# Mutating a minibinder against a Kyanoviridae 2OG-Fe(II) oxygenase superfamily protein

The target is a 2OG-Fe(II) oxygenase superfamily domain-containing protein from Kyanoviridae.

Target sequence: MICEIDLLNDEQISHITQYFKYLTFEDGTKSNLDANKVCQTVFDGPGNLDLNMYCRDIIANKLPFTASIISQIYFVKYDVGGMYDNHYDANPCGGVRSDYSMTCFLNDDYDGGELVIENERSIKLSKGKAVIYPGNLLHRVNEVKCGRRDVFVCWIEV

Starting binder: MKRKLTKEEKEKVEKGTSEFRRYVKEYNKKNGKRLVNDKFFYEFYKEMSKKYGDDFIDKMFRFGR

This is the structural model for those sequences.
């Protein structure tokens, strides 16, 4: 089941975006060494706990099902030329089962960068919206042609 | 382009996963199966950092995604 939700209001986007510009992004291959991907990610575990708590609290109140664990939040940016080839997520990832994957769109002023699931469903949502999909599905991010794609992702164990 | 995890890195990921699952099991025993809270994450990270060092935590959560 692929589900789209209204996750963030404008105030919440502004709050997250304020911190997003100060995050120290790293090469995206540091989180998946075998991936053909061109992006920058922030995994900021215990050091960014406040922002993670903020996001997880919002997610917990908006999920259309009961969850046992919402994972660490990964913030990702894709500049022009950024992409991520077809892949499957690890299971578990950081100890959390990837029963569902979530991508939340933090902006929508870019071209390309569609999330494509199972080579069939192409998804590019307005800022503040999120897509939830089974974590065992093949997926990719198409090349960003203009602008920058800013998202966060997490995994949800039920 | 593709770097395989070293044996040591794989062992750290496996160790971290095992510890995380143990903490989840303990949490569920005390609270019933319900959403783990932020206190759980704070205490887990704090204890893992104390026991294994900050680099361990970084490795545990970075690899495999």
């Amino acid at each position: 089941m692929i589900c789209e939700i209204d996750l963030l209001n404008d105030e919440q986007i502004s709050h997250i975006t304020q911190y997003f510009k100060y995050l120290t992004f790293e090469d995206g291959t540091k989180s998946n060494l075998d991936a053909n991907k061109v992006c920058q990610t922030v995994f900021d575990g215990p050091g960014n706990l406040d922002l993670n708590m903020y996001c997880r609290d919002i997610i917990a109140n908006k999920l259309p099902f009961t969850a046992s664990i919402i994972s660490q939040i990964y913030f990702v940016k894709y500049d022009v030329g950024g992409m991520y080839d077809n892949h499957y997520d690890a299971n578990p990832c950081g100890g959390v089962r990837s029963d569902y994957s979530m991508t939340c769109f933090l902006n929508d002023d870019y071209d390309g960068g569609e999330l494509v699931i199972e080579n069939e469903r192409s998804i590019k949502l307005s800022k503040g919206k999120a897509v939830i999909y089974p974590g065992n599905l093949l997926h990719r991010v198409n090349e960003v042609k203009c602008g920058r794609r800013d998202v966060f992702v997490c995994w949800i164990e039920v | 382009m593709k770097r395989k995890l070293t044996k040591e890195e794989k062992e750290k990921v496996e160790k971290g996963t095992s510890e995380f699952r143990r903490y989840v099991k303990e949490y569920n025993k005390k609270n019933g199966k319900r959403l783990v809270n932020d206190k759980f994450f704070y205490e887990f990270y704090k204890e893992m950092s104390k026991k294994y060092g900050d680099d361990f935590i970084d490795k545990m959560f970075r690899f495999g995604r």

All structures here, and all verdicts on binding, are computed rather than measured.

## 1. R21Y and F41D

Do the binder mutations R21Y and F41D weaken binding?

Yes, predicted binding is far weaker than for the reference, the best design so far, which remains the starting binder. There, R21 forms a salt bridge with target E157, and F41 rests against target R56. The mutant cannot be placed reliably; losing the charge, the ring or both may be responsible.

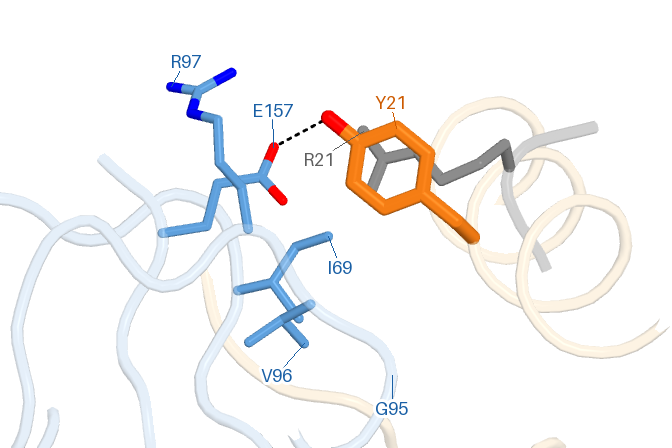
R21Y near target G95, R97 and E157, with the old side chain gray, the new one orange and target residues blue. Each close-up shows one of several predicted models, with close polar atoms joined by dashes; the text follows the consensus of the predictions, so the two can differ.

## 2. R3H and R65L

How do R3H and R65L affect the thermodynamic favourability of binding?

It is predicted to stay about the same, so the reference stands. H3 loses arginine's backbone hydrogen bond with target L33, suggesting that link is dispensable. L65 gives up target S31 but still lies against Y74, C93 and W155, which plausibly suit a nonpolar side chain.

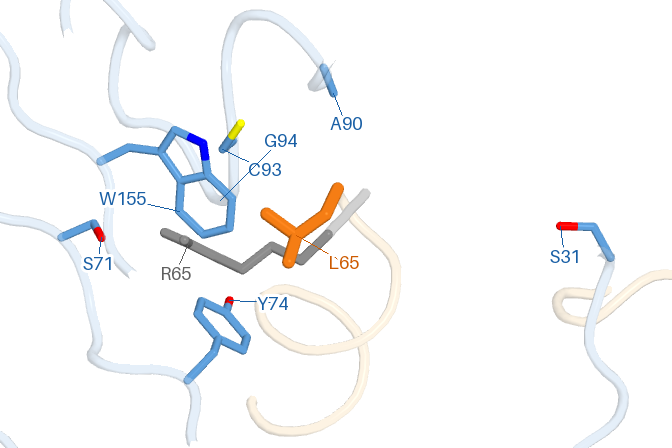
R65L beside target Y74, C93 and W155.

## 3. D58K and R62K

Would one expect the D58K, R62K mutant to bind less well than the reference?

No, better binding is expected, and it becomes the reference. In binder helix 3, D58 only grazes target F43, whereas K58 forms a salt bridge with target E26. K62 keeps arginine's bridge to that glutamate. Replacing a negative charge with a positive one near E26 probably helps, though neither mutation is tested alone.

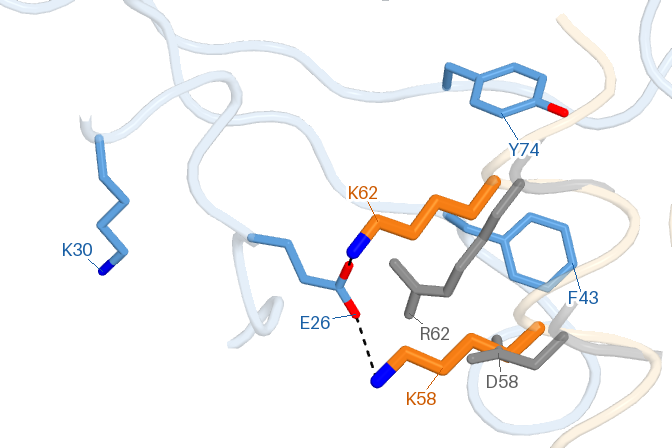
D58K and R62K near target E26 and F43.

## 4. V36T and F41T

Is it true that V36T and F41T would impair recognition of the target?

Yes, predicted recognition suffers badly, and both are discarded. In the reference, V36 lies against target I69 and pairs its backbone with target S68, while F41 leans on target R56. No trustworthy bound structure emerges, so it is only an inference that small, polar threonines cannot supply this packing.

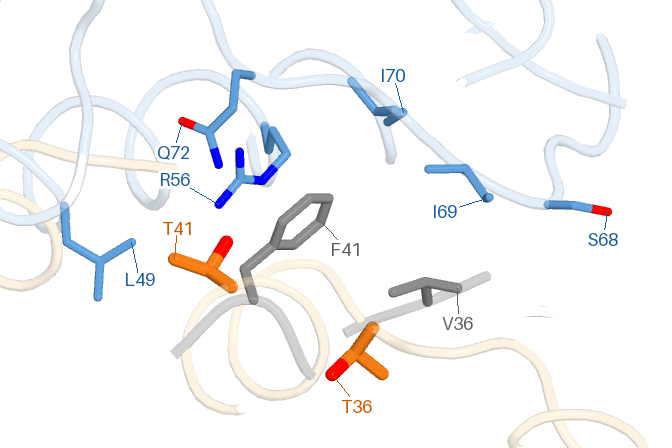
V36T and F41T laid onto the earlier design's pose, near target R56, S68 and I69.

## 5. K58N and K62R

Do K58N and K62R weaken binding?

Yes, modelled binding weakens, so the lysines stay. R62 still pairs with target E26 and adds packing against target F43, but neutral N58 loses its salt bridge and merely brushes target G45 and P46. This supports a role for positive charge at binder position 58.

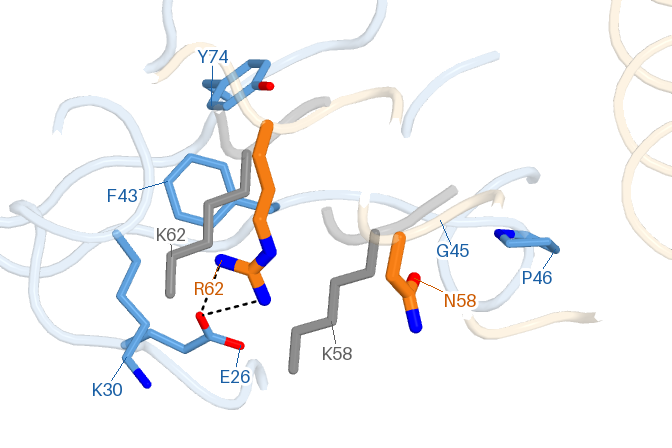
K58N and K62R near target E26, F43 and P46.

## 6. D38S and K62T

What happens to the favourability of binding with D38S and K62T?

It is predicted to fall sharply, and neither is kept. S38 trades a salt bridge with target R56 for hydrogen bonds to target R56 and D57, while T62 loses the bridge to target E26. New packing elsewhere apparently cannot make up for these charge pairs.

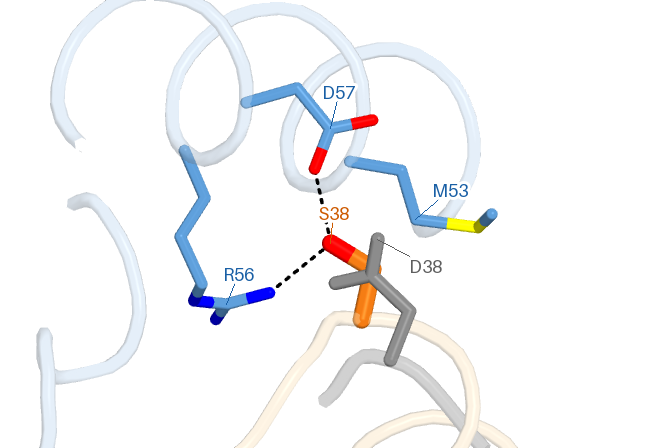
D38S beside target M53, R56 and D57.

## 7. F63R and R65P

Should the F63R, R65P mutant be expected to bind less well?

Yes, weaker binding is anticipated, and the reference holds. Unlike F63, R63 engages the target, at S31 and A90. P65 retains packing against target Y74 and W155 and adds backbone hydrogen bonds. However, binder K62 loses its bridge to target E26 and binder F61 leaves target Q72, which may outweigh the gains.

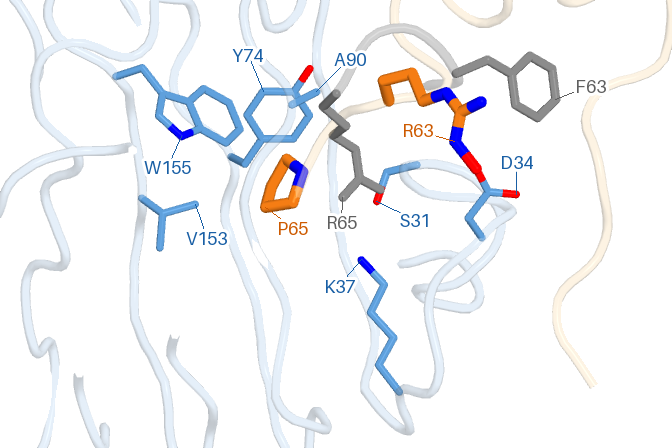
F63R and R65P near target S31, Y74 and W155, with the old binder laid onto the new pose.

## 8. D38Y and G64Y

D38Y and G64Y would impair recognition: true or false?

True, and severely so in the prediction; both are dropped. Tyrosine cannot reproduce D38's salt bridge with target R56, and may crowd the spot where G64 bonds to the backbone of target G94. Without a dependable model of the complex, both explanations are tentative.

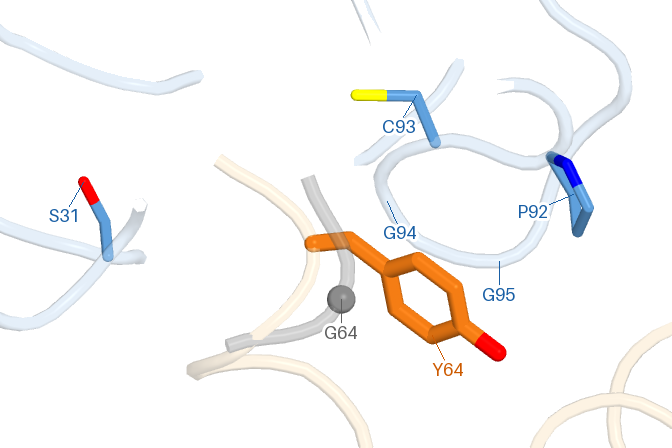
G64Y near target C93, G94 and G95.

## 9. M60Y and F63R

Is binding weakened by M60Y and F63R?

No, it is predicted to strengthen, making this mutant the reference. Local contacts do not explain why: Y60 loses methionine's packing against target G94, and R63, replacing an unengaged phenylalanine, only skims the target. The binder shifts, bringing its R3 against target D34 and its D38 against target N52, while its V36 releases target S68. Neither mutation can be credited alone.

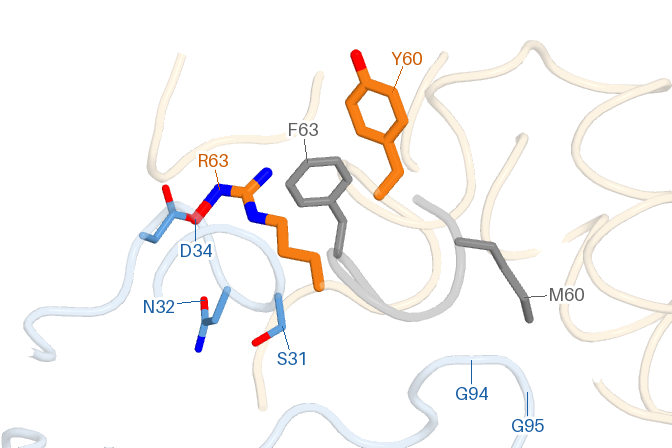
M60Y and F63R near target S31, N32 and G94.

## 10. D38S and K59Y

How does the favourability of binding respond to D38S and K59Y?

It is computed to be essentially unchanged, and neither is adopted. S38 loses the bridge to target R56 but hydrogen-bonds to target Q72. Where K59 hardly reaches the target, Y59 rests against its K30 and F43, possibly offsetting the loss.

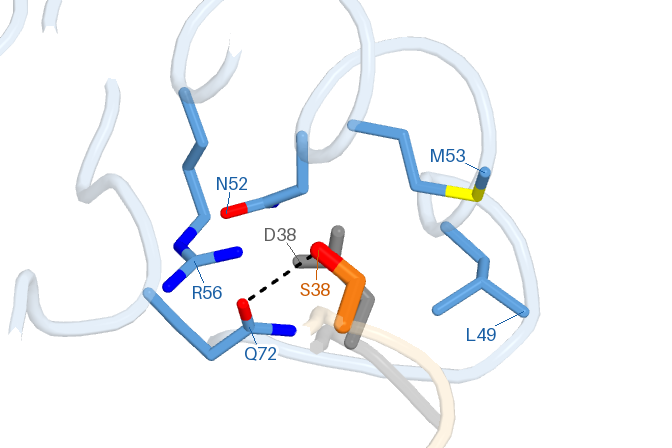
D38S among target M53, R56 and Q72.

## 11. V13M and T17H

Would one anticipate poorer binding from the V13M, T17H mutant?

No, comparable binding is anticipated, leaving the reference in place. In binder helix 1, neither V13 nor M13 makes lasting contact with the target. H17 sits against target P92 more fully than threonine does, but contacts elsewhere lapse, perhaps cancelling any benefit.

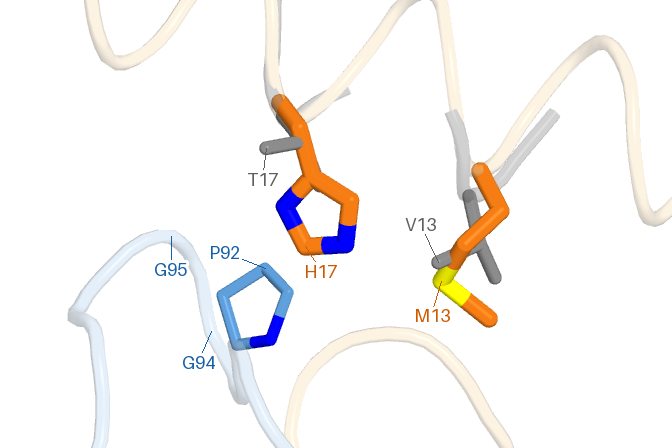
V13M and T17H, with target P92, G94 and G95.

## 12. F20I and R63F

Is it fair to say that F20I and R63F would impair recognition?

Yes, predicted recognition is far poorer, with no reliable placement, and both are rejected. In the reference, F20 covers target I69, G95 and V96, while R63 makes only glancing contact. Earlier references carry F63, so suspicion falls on the smaller I20, although F63 may behave differently alongside Y60.

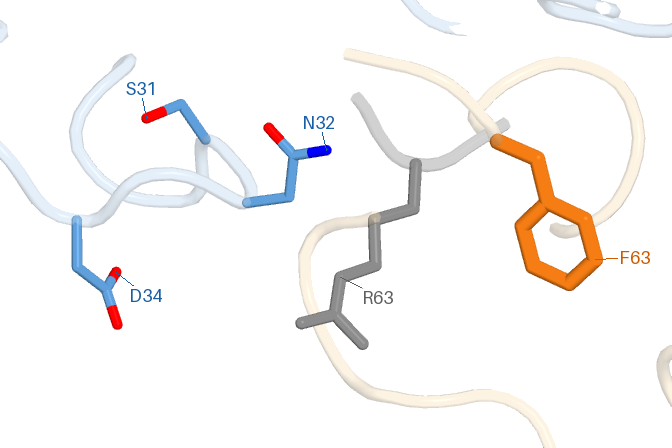
R63F near target S31, N32 and D34.

## 13. R3H and F20D

Do R3H and F20D make binding weaker?

Yes, far weaker by prediction, and the reference stays. The mutant finds no convincing bound position. R3H replaces a residue touching target D34, but is tolerated in mutant 2. F20D is the likelier cause, since it would put a charge against nonpolar target I69 and V96.

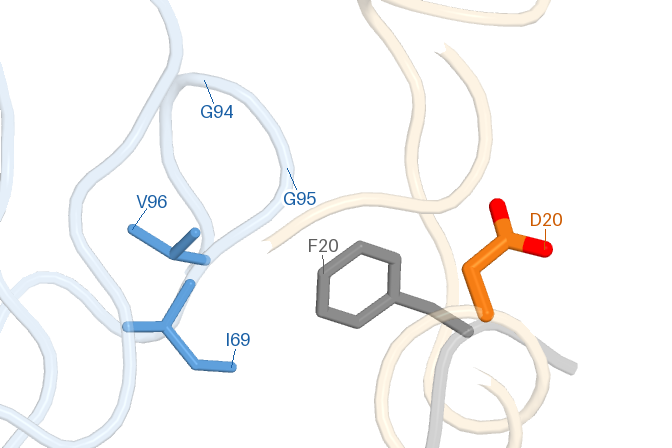
F20D beside target I69, G95 and V96.

## 14. L5V and D38S

How is the favourability of binding affected by L5V and D38S?

It is predicted to go down, so neither is carried forward. Neither L5 nor V5 holds onto the target. S38 again exchanges the salt bridge with target R56 for a hydrogen bond to target Q72, a likely cost, this time without binder Y59 to compensate.

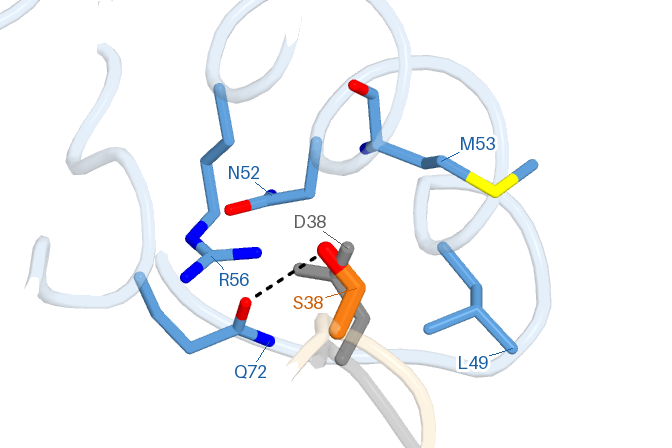
D38S near target N52, R56 and Q72.

## 15. R3K and R63Y

Is the R3K, R63Y mutant likely to bind less well than the reference?

Yes, much weaker binding is expected, and it is set aside. K3 loses arginine's hold on target D34, and Y63, like R63, makes only faint contact. Binder F41 also leaves target V96, and binder Y45 loses its hydrogen bond to target G94, suggesting a wider rearrangement.

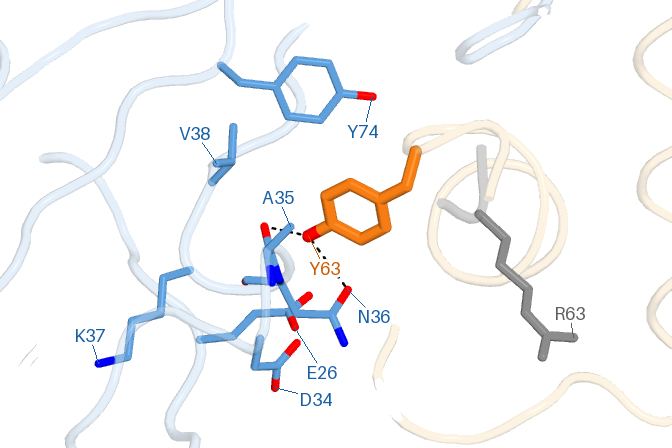
R63Y with target D34, K37 and Y74.

## 16. V36K and Y45W

V36K and Y45W would impair recognition: is that so?

It is: predicted recognition drops steeply, and both are discarded. In the reference, V36's backbone bonds to target R56, while Y45 lies against target Q72 and hydrogen-bonds to target G94. Lysine might repel R56, and tryptophan is bulkier and lacks tyrosine's hydroxyl, but the mutant's placement is too uncertain to tell.

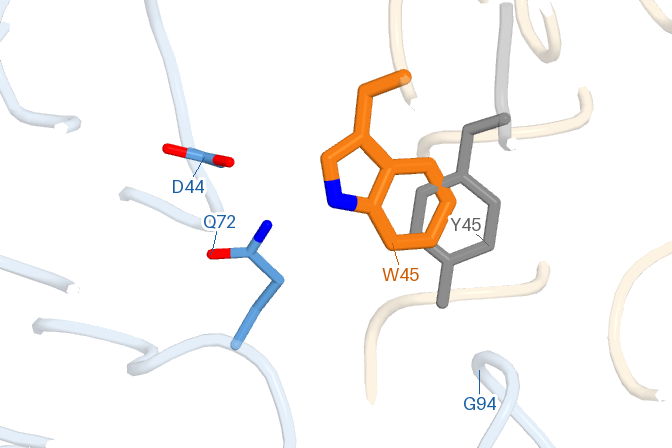
Y45W near target D44, Q72 and G94.

## What does this target want from a binder?

The best design is mutant 9, which carries D58K, M60Y, R62K and F63R. It is predicted to bind far better than the start, with a confidently modelled interface.

Final binder: MKRKLTKEEKEKVEKGTSEFRRYVKEYNKKNGKRLVNDKFFYEFYKEMSKKYGDDFIKKYFKRGR

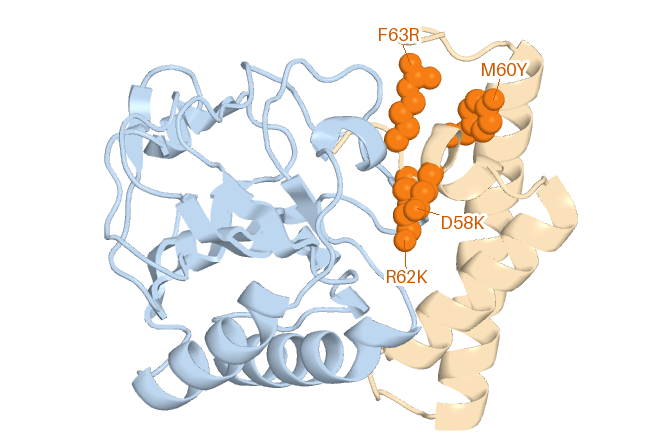
The final complex, with the target pale blue, the binder pale orange and side chains that differ from the start as orange spheres.

The predictions favor aromatic residues at the heart of the binder's interface: F20 against target I69 and V96, F41 against target R56 and Q72, and Y45 and F61 against target G94. Around them, they favor complementary charges, with R21 facing target E157 and D38 facing target R56. Binder K58 and K62 are favored together, although their bridges to target E26 are absent from the final model.

In the binder's loops, the predictions support keeping R3, V36, G64 and, alongside Y60, R63. Position 65 lies against target W155 and, in the starting design, accepts leucine as well as arginine.

They disfavor shrinking F20 or F41, adding bulk at 38, 45 or 64, polar replacements for V36, and removing salt bridges without compensation. Because the mutations come in pairs, each single-position preference remains an inference.